Q: What surface does this 64-residue minibinder cover on its target, a DUF1311 domain-containing protein from Aristophania vespae?

The target is: MLKLVKTIFGSAALIYCVSAHAKPFTNEDAIKEAKTYEFYCGDTHTKSECAEAQENFIQDYQNAYAGDYASVTRVADTLWEYRDRSDIVPAMIEACSWQYVVMSYDLKKLPKKDGENMIKICAPAMGKGTKSGLKFSPTRNRLIHARALDIVNIIGAHTVDAVDSDSDE

The starting binder is: MLSEIIQVAAKYAAGDPDAKKELKRLVKAAQKEIKKRLKESDSDDDILWLRIQKKFLDWLSKQL

Co-folded model of the target and the binder:
């Protein structure tokens, strides 16, 4: 039972304390999380289109956390499409994180759209404009990677520790 | 390694004539490094990340 773990005051240092803080991620959690996203509709979408996109997103977000590949692709696409808001950088990071999750699926052949979306979505998310033209942010890359791992872990596929494969360079 | 490749790939997709040669070089180098790391890795999480990168790089290589 619980005989191998002793409680430690004010600390989560024990493995059992980590297990005690691990709660199942529920469909209700996915709904709450989906509702935190502010969709910017601007001049390119009508109010009706934007409201429908948000309703569809809540459904897609739930199905994505359930592991549905098509829903994960739509989550990434929708976060990208409606990213133009006052804090566009967090929106781009989130969209790219979900695009990494798309890439985690073991499909027979990588769909052309998935490869194209890695470039379209993740290049702006990873980079800052500079006069040199070849620039990226190690901080943004770390945030993207960490968020993607968190999502994959919730879906129950694989947990991937932080990968320092980018060019923190 | 993937961050730089994605940035150069975006320039190639935008029609930058100088990007193709550089992208080919970066992709080939990265594919070689990932193949090496896959042989050495014993972590399921590391293998997952290497597979994601390999999958994208293999696809990208075919576009070049």

A: Binder helices 1 and 3 cover a largely hydrophobic, mostly helical patch that includes the target's Y100, M103, M118, I119 and A123. Residues numbered 100 and above are the target's here, and the rest are the binder's. All structures and outcomes are computed, not measured, and may be mistaken.

Q: With the start as the reference, what about Q to E at position 7 and D to S at 45?

A: Predicted binding is reduced. Position 7 trades its hydrogen bond and packing at A123 for G129 and L134, while L2 leaves Y100. S45 only grazes L149, apparently too little to compensate.

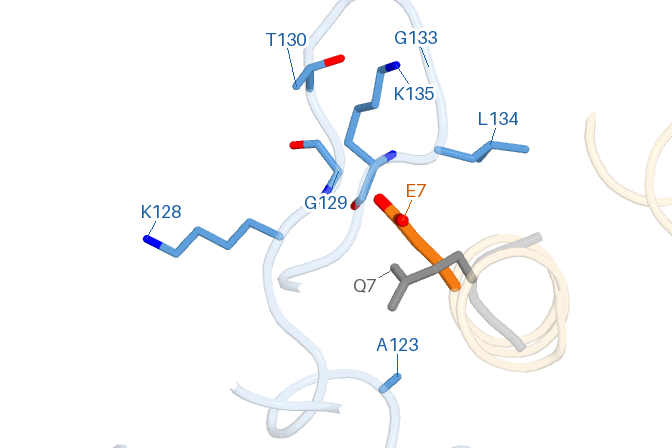
Q to E at 7 near target A123, G129 and L134, with old side chains gray, new ones orange and target residues blue. Dashes in these pictures mark polar contacts in a single prediction; the text goes by what most predictions agree on, which may be fewer bonds.

Q: L to N at position 2 and I to A at 6?

A: The pair is predicted to be neutral. N2 loses Y100 and A6 loses C122 and M126, but the binder shifts and its M1 picks up Y100, M118 and M126, perhaps compensating.

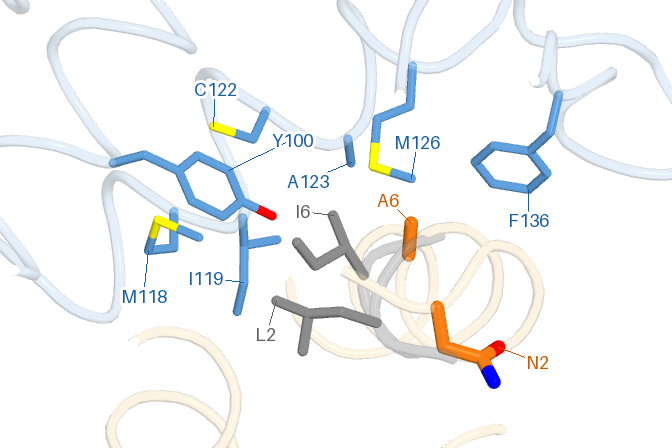
L to N at 2 and I to A at 6, near target Y100, A123 and M126.

Q: K to H at position 11 and F to N at 56?

A: This variant is strongly disfavored by the calculation. F56 lies against M103, G115, M118 and I119, whereas N56 keeps only the methionines and the binder moves. H11 hardly reaches the target, so a small polar residue in this greasy site is the likelier cause.

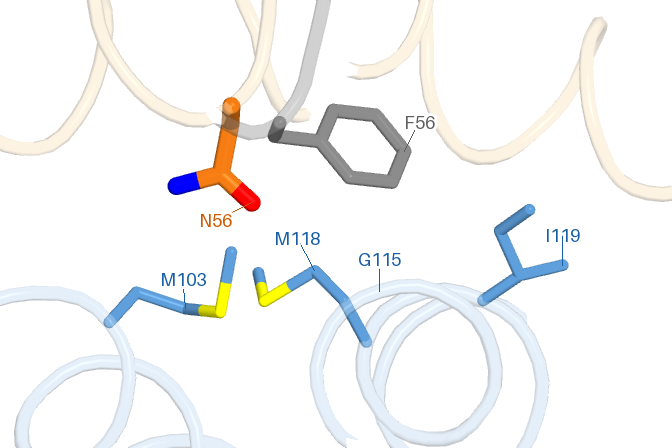
F to N at 56 amid target M103, G115, M118 and I119.

Q: S to G at position 3, Q to N at 7 and A to K at 9?

A: Expect a much weaker binder. G3 gives up F136 and a hydrogen bond to N141, N7 moves from A123 to G133 and L134, and K9 brings charge beside hydrophobic I119. The binder repositions, and the blame cannot be divided.

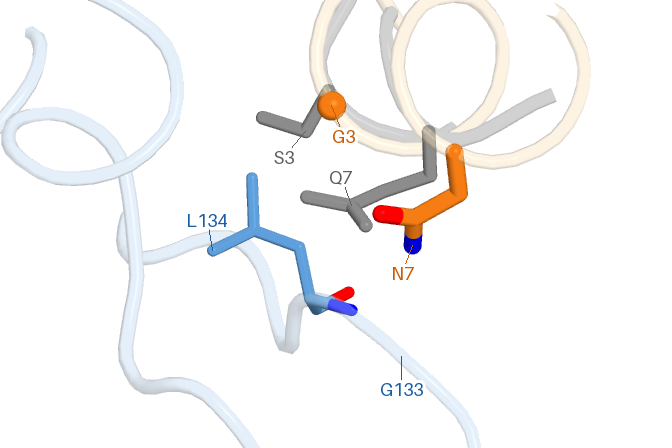
S to G at 3 and Q to N at 7 near target G133 and L134, with the old binder overlaid on the new pose.

Q: I to L at position 6 and A to Y at 10?

A: Predicted binding is improved, and this becomes the reference. L6 adds M118 and I119 to isoleucine's C122, A123 and M126. Y10 rests on I119, A123, P124 and L134, where alanine made only glancing contact. Either could help by burying more nonpolar surface.

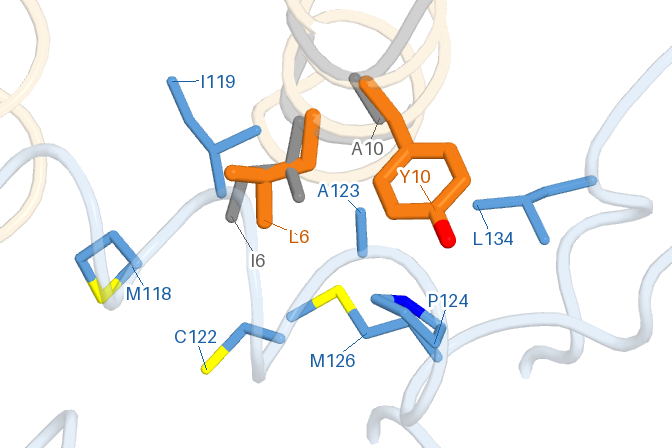
I to L at 6 and A to Y at 10, against target I119, A123 and L134.

Q: Y to K at position 10, K to Y at 11 and L to V at 48?

A: Predicted binding is essentially unchanged. K10 retains only A123 and sits near the like-charged K128, and Y11 makes no lasting contact. New packing of V48 on L149 and S3 on M126 may offset the losses.

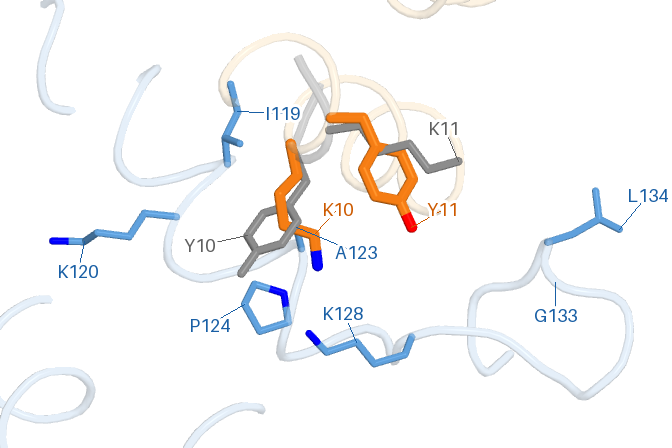
Y to K at 10 and K to Y at 11, near target A123 and K128.

Q: I to R at position 52 and K to L at 55?

A: These mutations are predicted to weaken binding greatly. R52 still meets M103 and S104, but puts a charge where a hydrocarbon sat. L55 keeps L110 but cannot make lysine's hydrogen bonds to the backbone of M103 and Y105. Either could be costly.

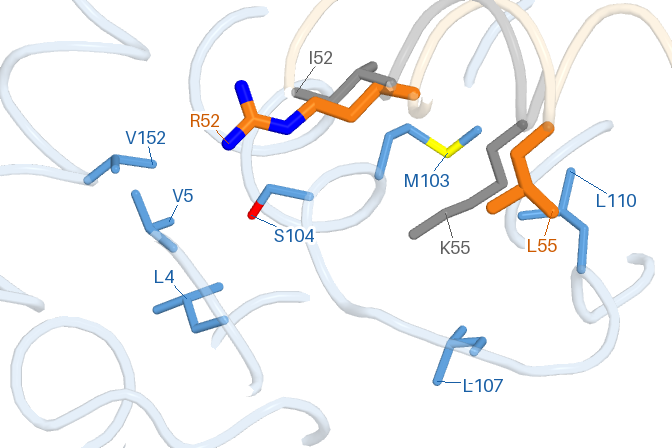
I to R at 52 and K to L at 55, beside target M103, S104 and L110.

Q: S to P at position 3, W to F at 49 and L to V at 64?

A: The calculation favors this variant, making it the new reference. P3 adds M126 to its contact with F136. F49 keeps Y100 and H145 and gains A148 and L149, suggesting that the smaller ring seats better. V64 stays off the interface, and no mutation earns the credit alone.

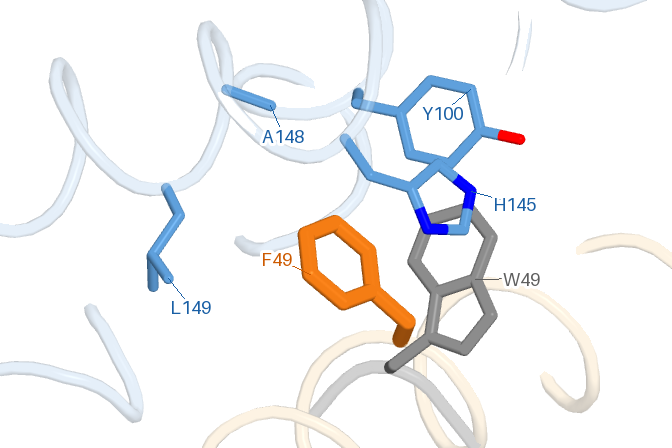
W to F at 49 among target Y100, H145, A148 and L149.

Q: L to I at position 2, F to Y at 49 and K to M at 55?

A: Predicted binding is sharply reduced. Y49 loses A148 and L149, perhaps because its hydroxyl suits that nonpolar corner poorly. M55 keeps L110 without the backbone hydrogen bonds, and position 2 remains marginal.

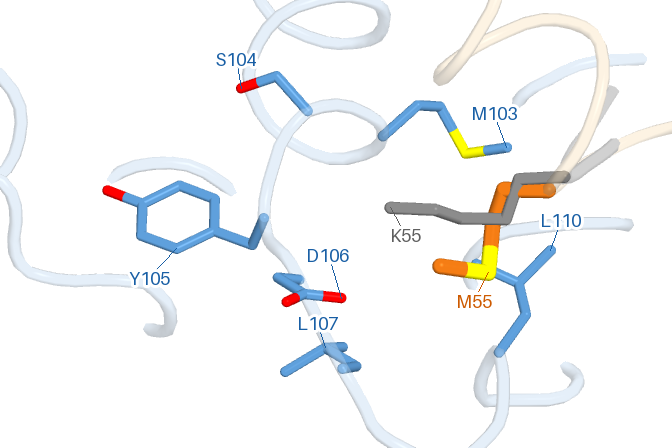
K to M at 55 near target M103, Y105 and L110.

Q: Q to H at position 7, D to S at 42 and D to A at 45?

A: The set is predicted to be neutral. H7 moves a backbone hydrogen bond from L134 to A123 and lies against both, plus F136. Loop position 42 stays clear of the target, and A45 meets L149 as aspartate does, so neither acid seems necessary.

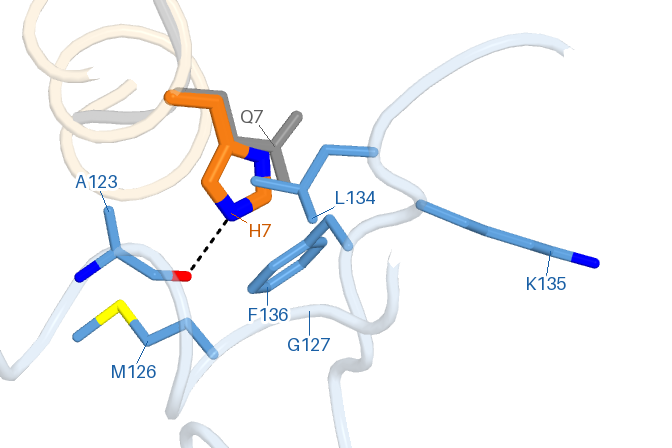
Q to H at 7 beside target A123, L134 and F136.

Q: L to F at position 2, D to N at 45 and K to L at 55?

A: Predicted binding is about unchanged. F2 settles on M118, N45 keeps L149, and L55 again loses the hydrogen bonds. Unless F2 compensates, those bonds look dispensable, pointing toward R52 and Y49 in the earlier setbacks.

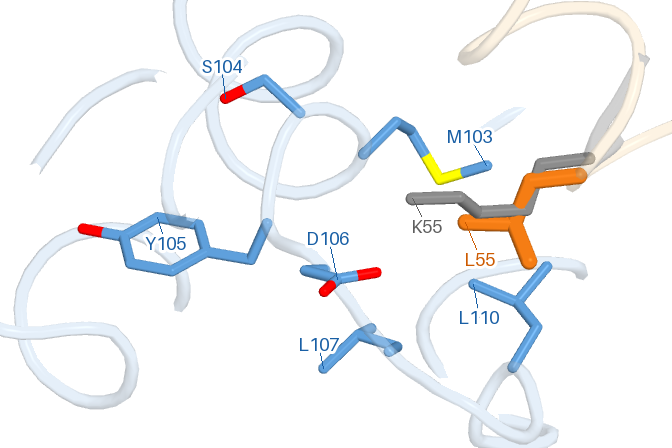
K to L at 55 near target M103, Y105 and L110.

Q: L to Y at position 6, A to V at 9 and F to W at 49?

A: This is expected to be a far weaker binder. Y6 and W49 gain hydrogen bonds to Y100 and H145 respectively, but Y6 loses I119 and W49 loses A148 and L149. V9 keeps I119, while Y10 slips off it and A123. The added bulk probably spoils the fit.

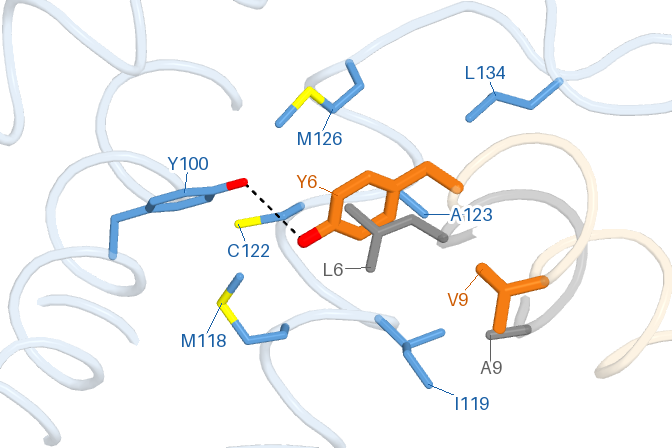
L to Y at 6 and A to V at 9, near target Y100, I119 and A123.

Q: L to N at position 6, Q to R at 7 and F to L at 56?

A: The combination is predicted to be deleterious. N6 holds only A123, R7 lets go of L134, and L56 holds only M118. Thinner hydrophobic packing on both helices is a plausible reason.

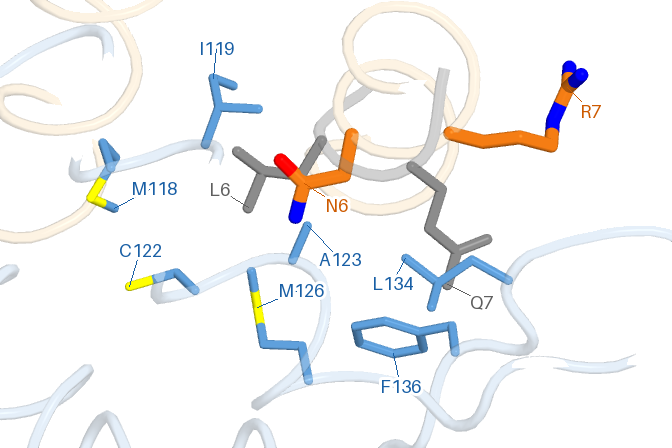
L to N at 6 and Q to R at 7, near target A123 and L134.

Q: Q to H at position 7 and D to N at 58?

A: Predicted binding is unchanged, or nearly so. H7 stays against L134 without glutamine's hydrogen bond, suggesting that the bond matters little. Position 58 is off the interface either way.

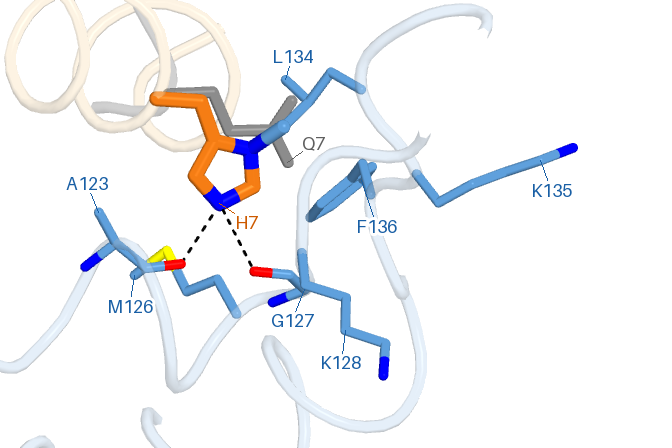
Q to H at 7 beside target L134.

Q: Y to A at position 10 and K to R at 54?

A: The calculation finds them about neutral. A10 merely brushes I119 and A123, and position 54 makes no lasting contact. Tyrosine's broad packing thus seems optional, so L6 probably supplied the earlier gain.

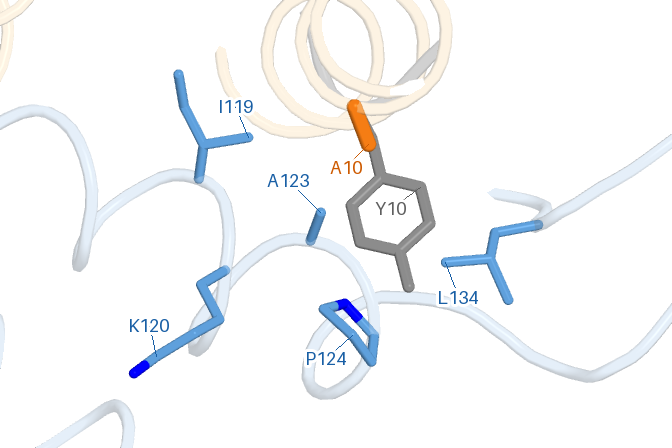
Y to A at 10 near target I119, A123, P124 and L134.

Q: Q to A at position 7, L to F at 48 and F to Y at 49?

A: The variant is disfavored by the calculation. F48 gains packing on S104, L149 and V152, but A7 nearly leaves L134. Y49 hydrogen-bonds to the backbone of H145 while losing Y100, A148 and L149, again suggesting a poorer fit than phenylalanine.

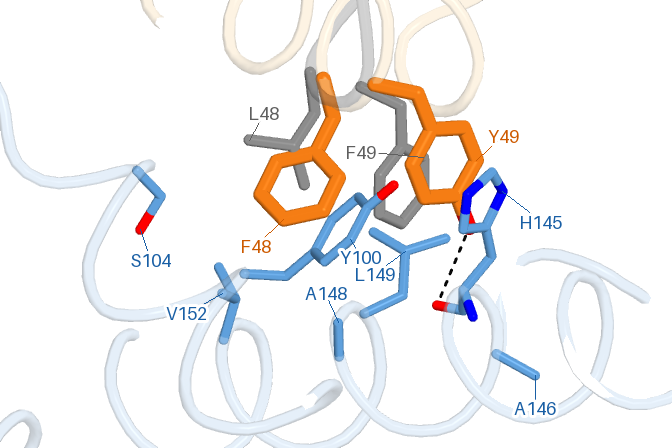
L to F at 48 and F to Y at 49, near target H145, L149 and V152.

Q: Which design is best overall?

A: The reference carrying P3, L6, Y10, F49 and V64. It is expected to be a much stronger binder than the start, with a confidently modelled interface.

Its sequence is: MLPEILQVAYKYAAGDPDAKKELKRLVKAAQKEIKKRLKESDSDDDILFLRIQKKFLDWLSKQV

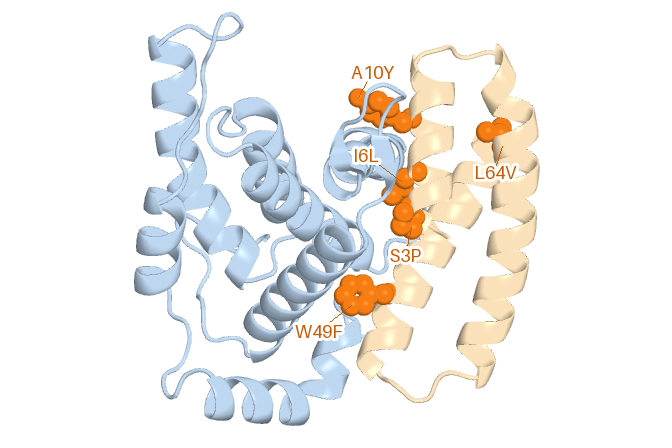
The final complex, with the target pale blue, the binder pale orange and side chains changed from the start as orange spheres.

Q: What does this target want from a binder?

A: The predictions favor well-fitted hydrophobic side chains: leucine at 6 against M118, I119, C122, A123 and M126, phenylalanine at 49 between Y100 and L149, isoleucine at 52 on M103, and phenylalanine at 56 spanning M103 and I119. P3, a small residue at 9 and the unvaried W59 complete the interface. Positions 2, 10, 45 and 55 tolerate some change, and 7 accepts glutamine or histidine.

Since mutations come in groups, the warnings are inferences. The predictions argue against tyrosine or asparagine at 6, tyrosine or tryptophan at 49, positive charge at 9 or 52, and shrinking 56. They also discourage trading nonpolar packing for an extra hydrogen bond.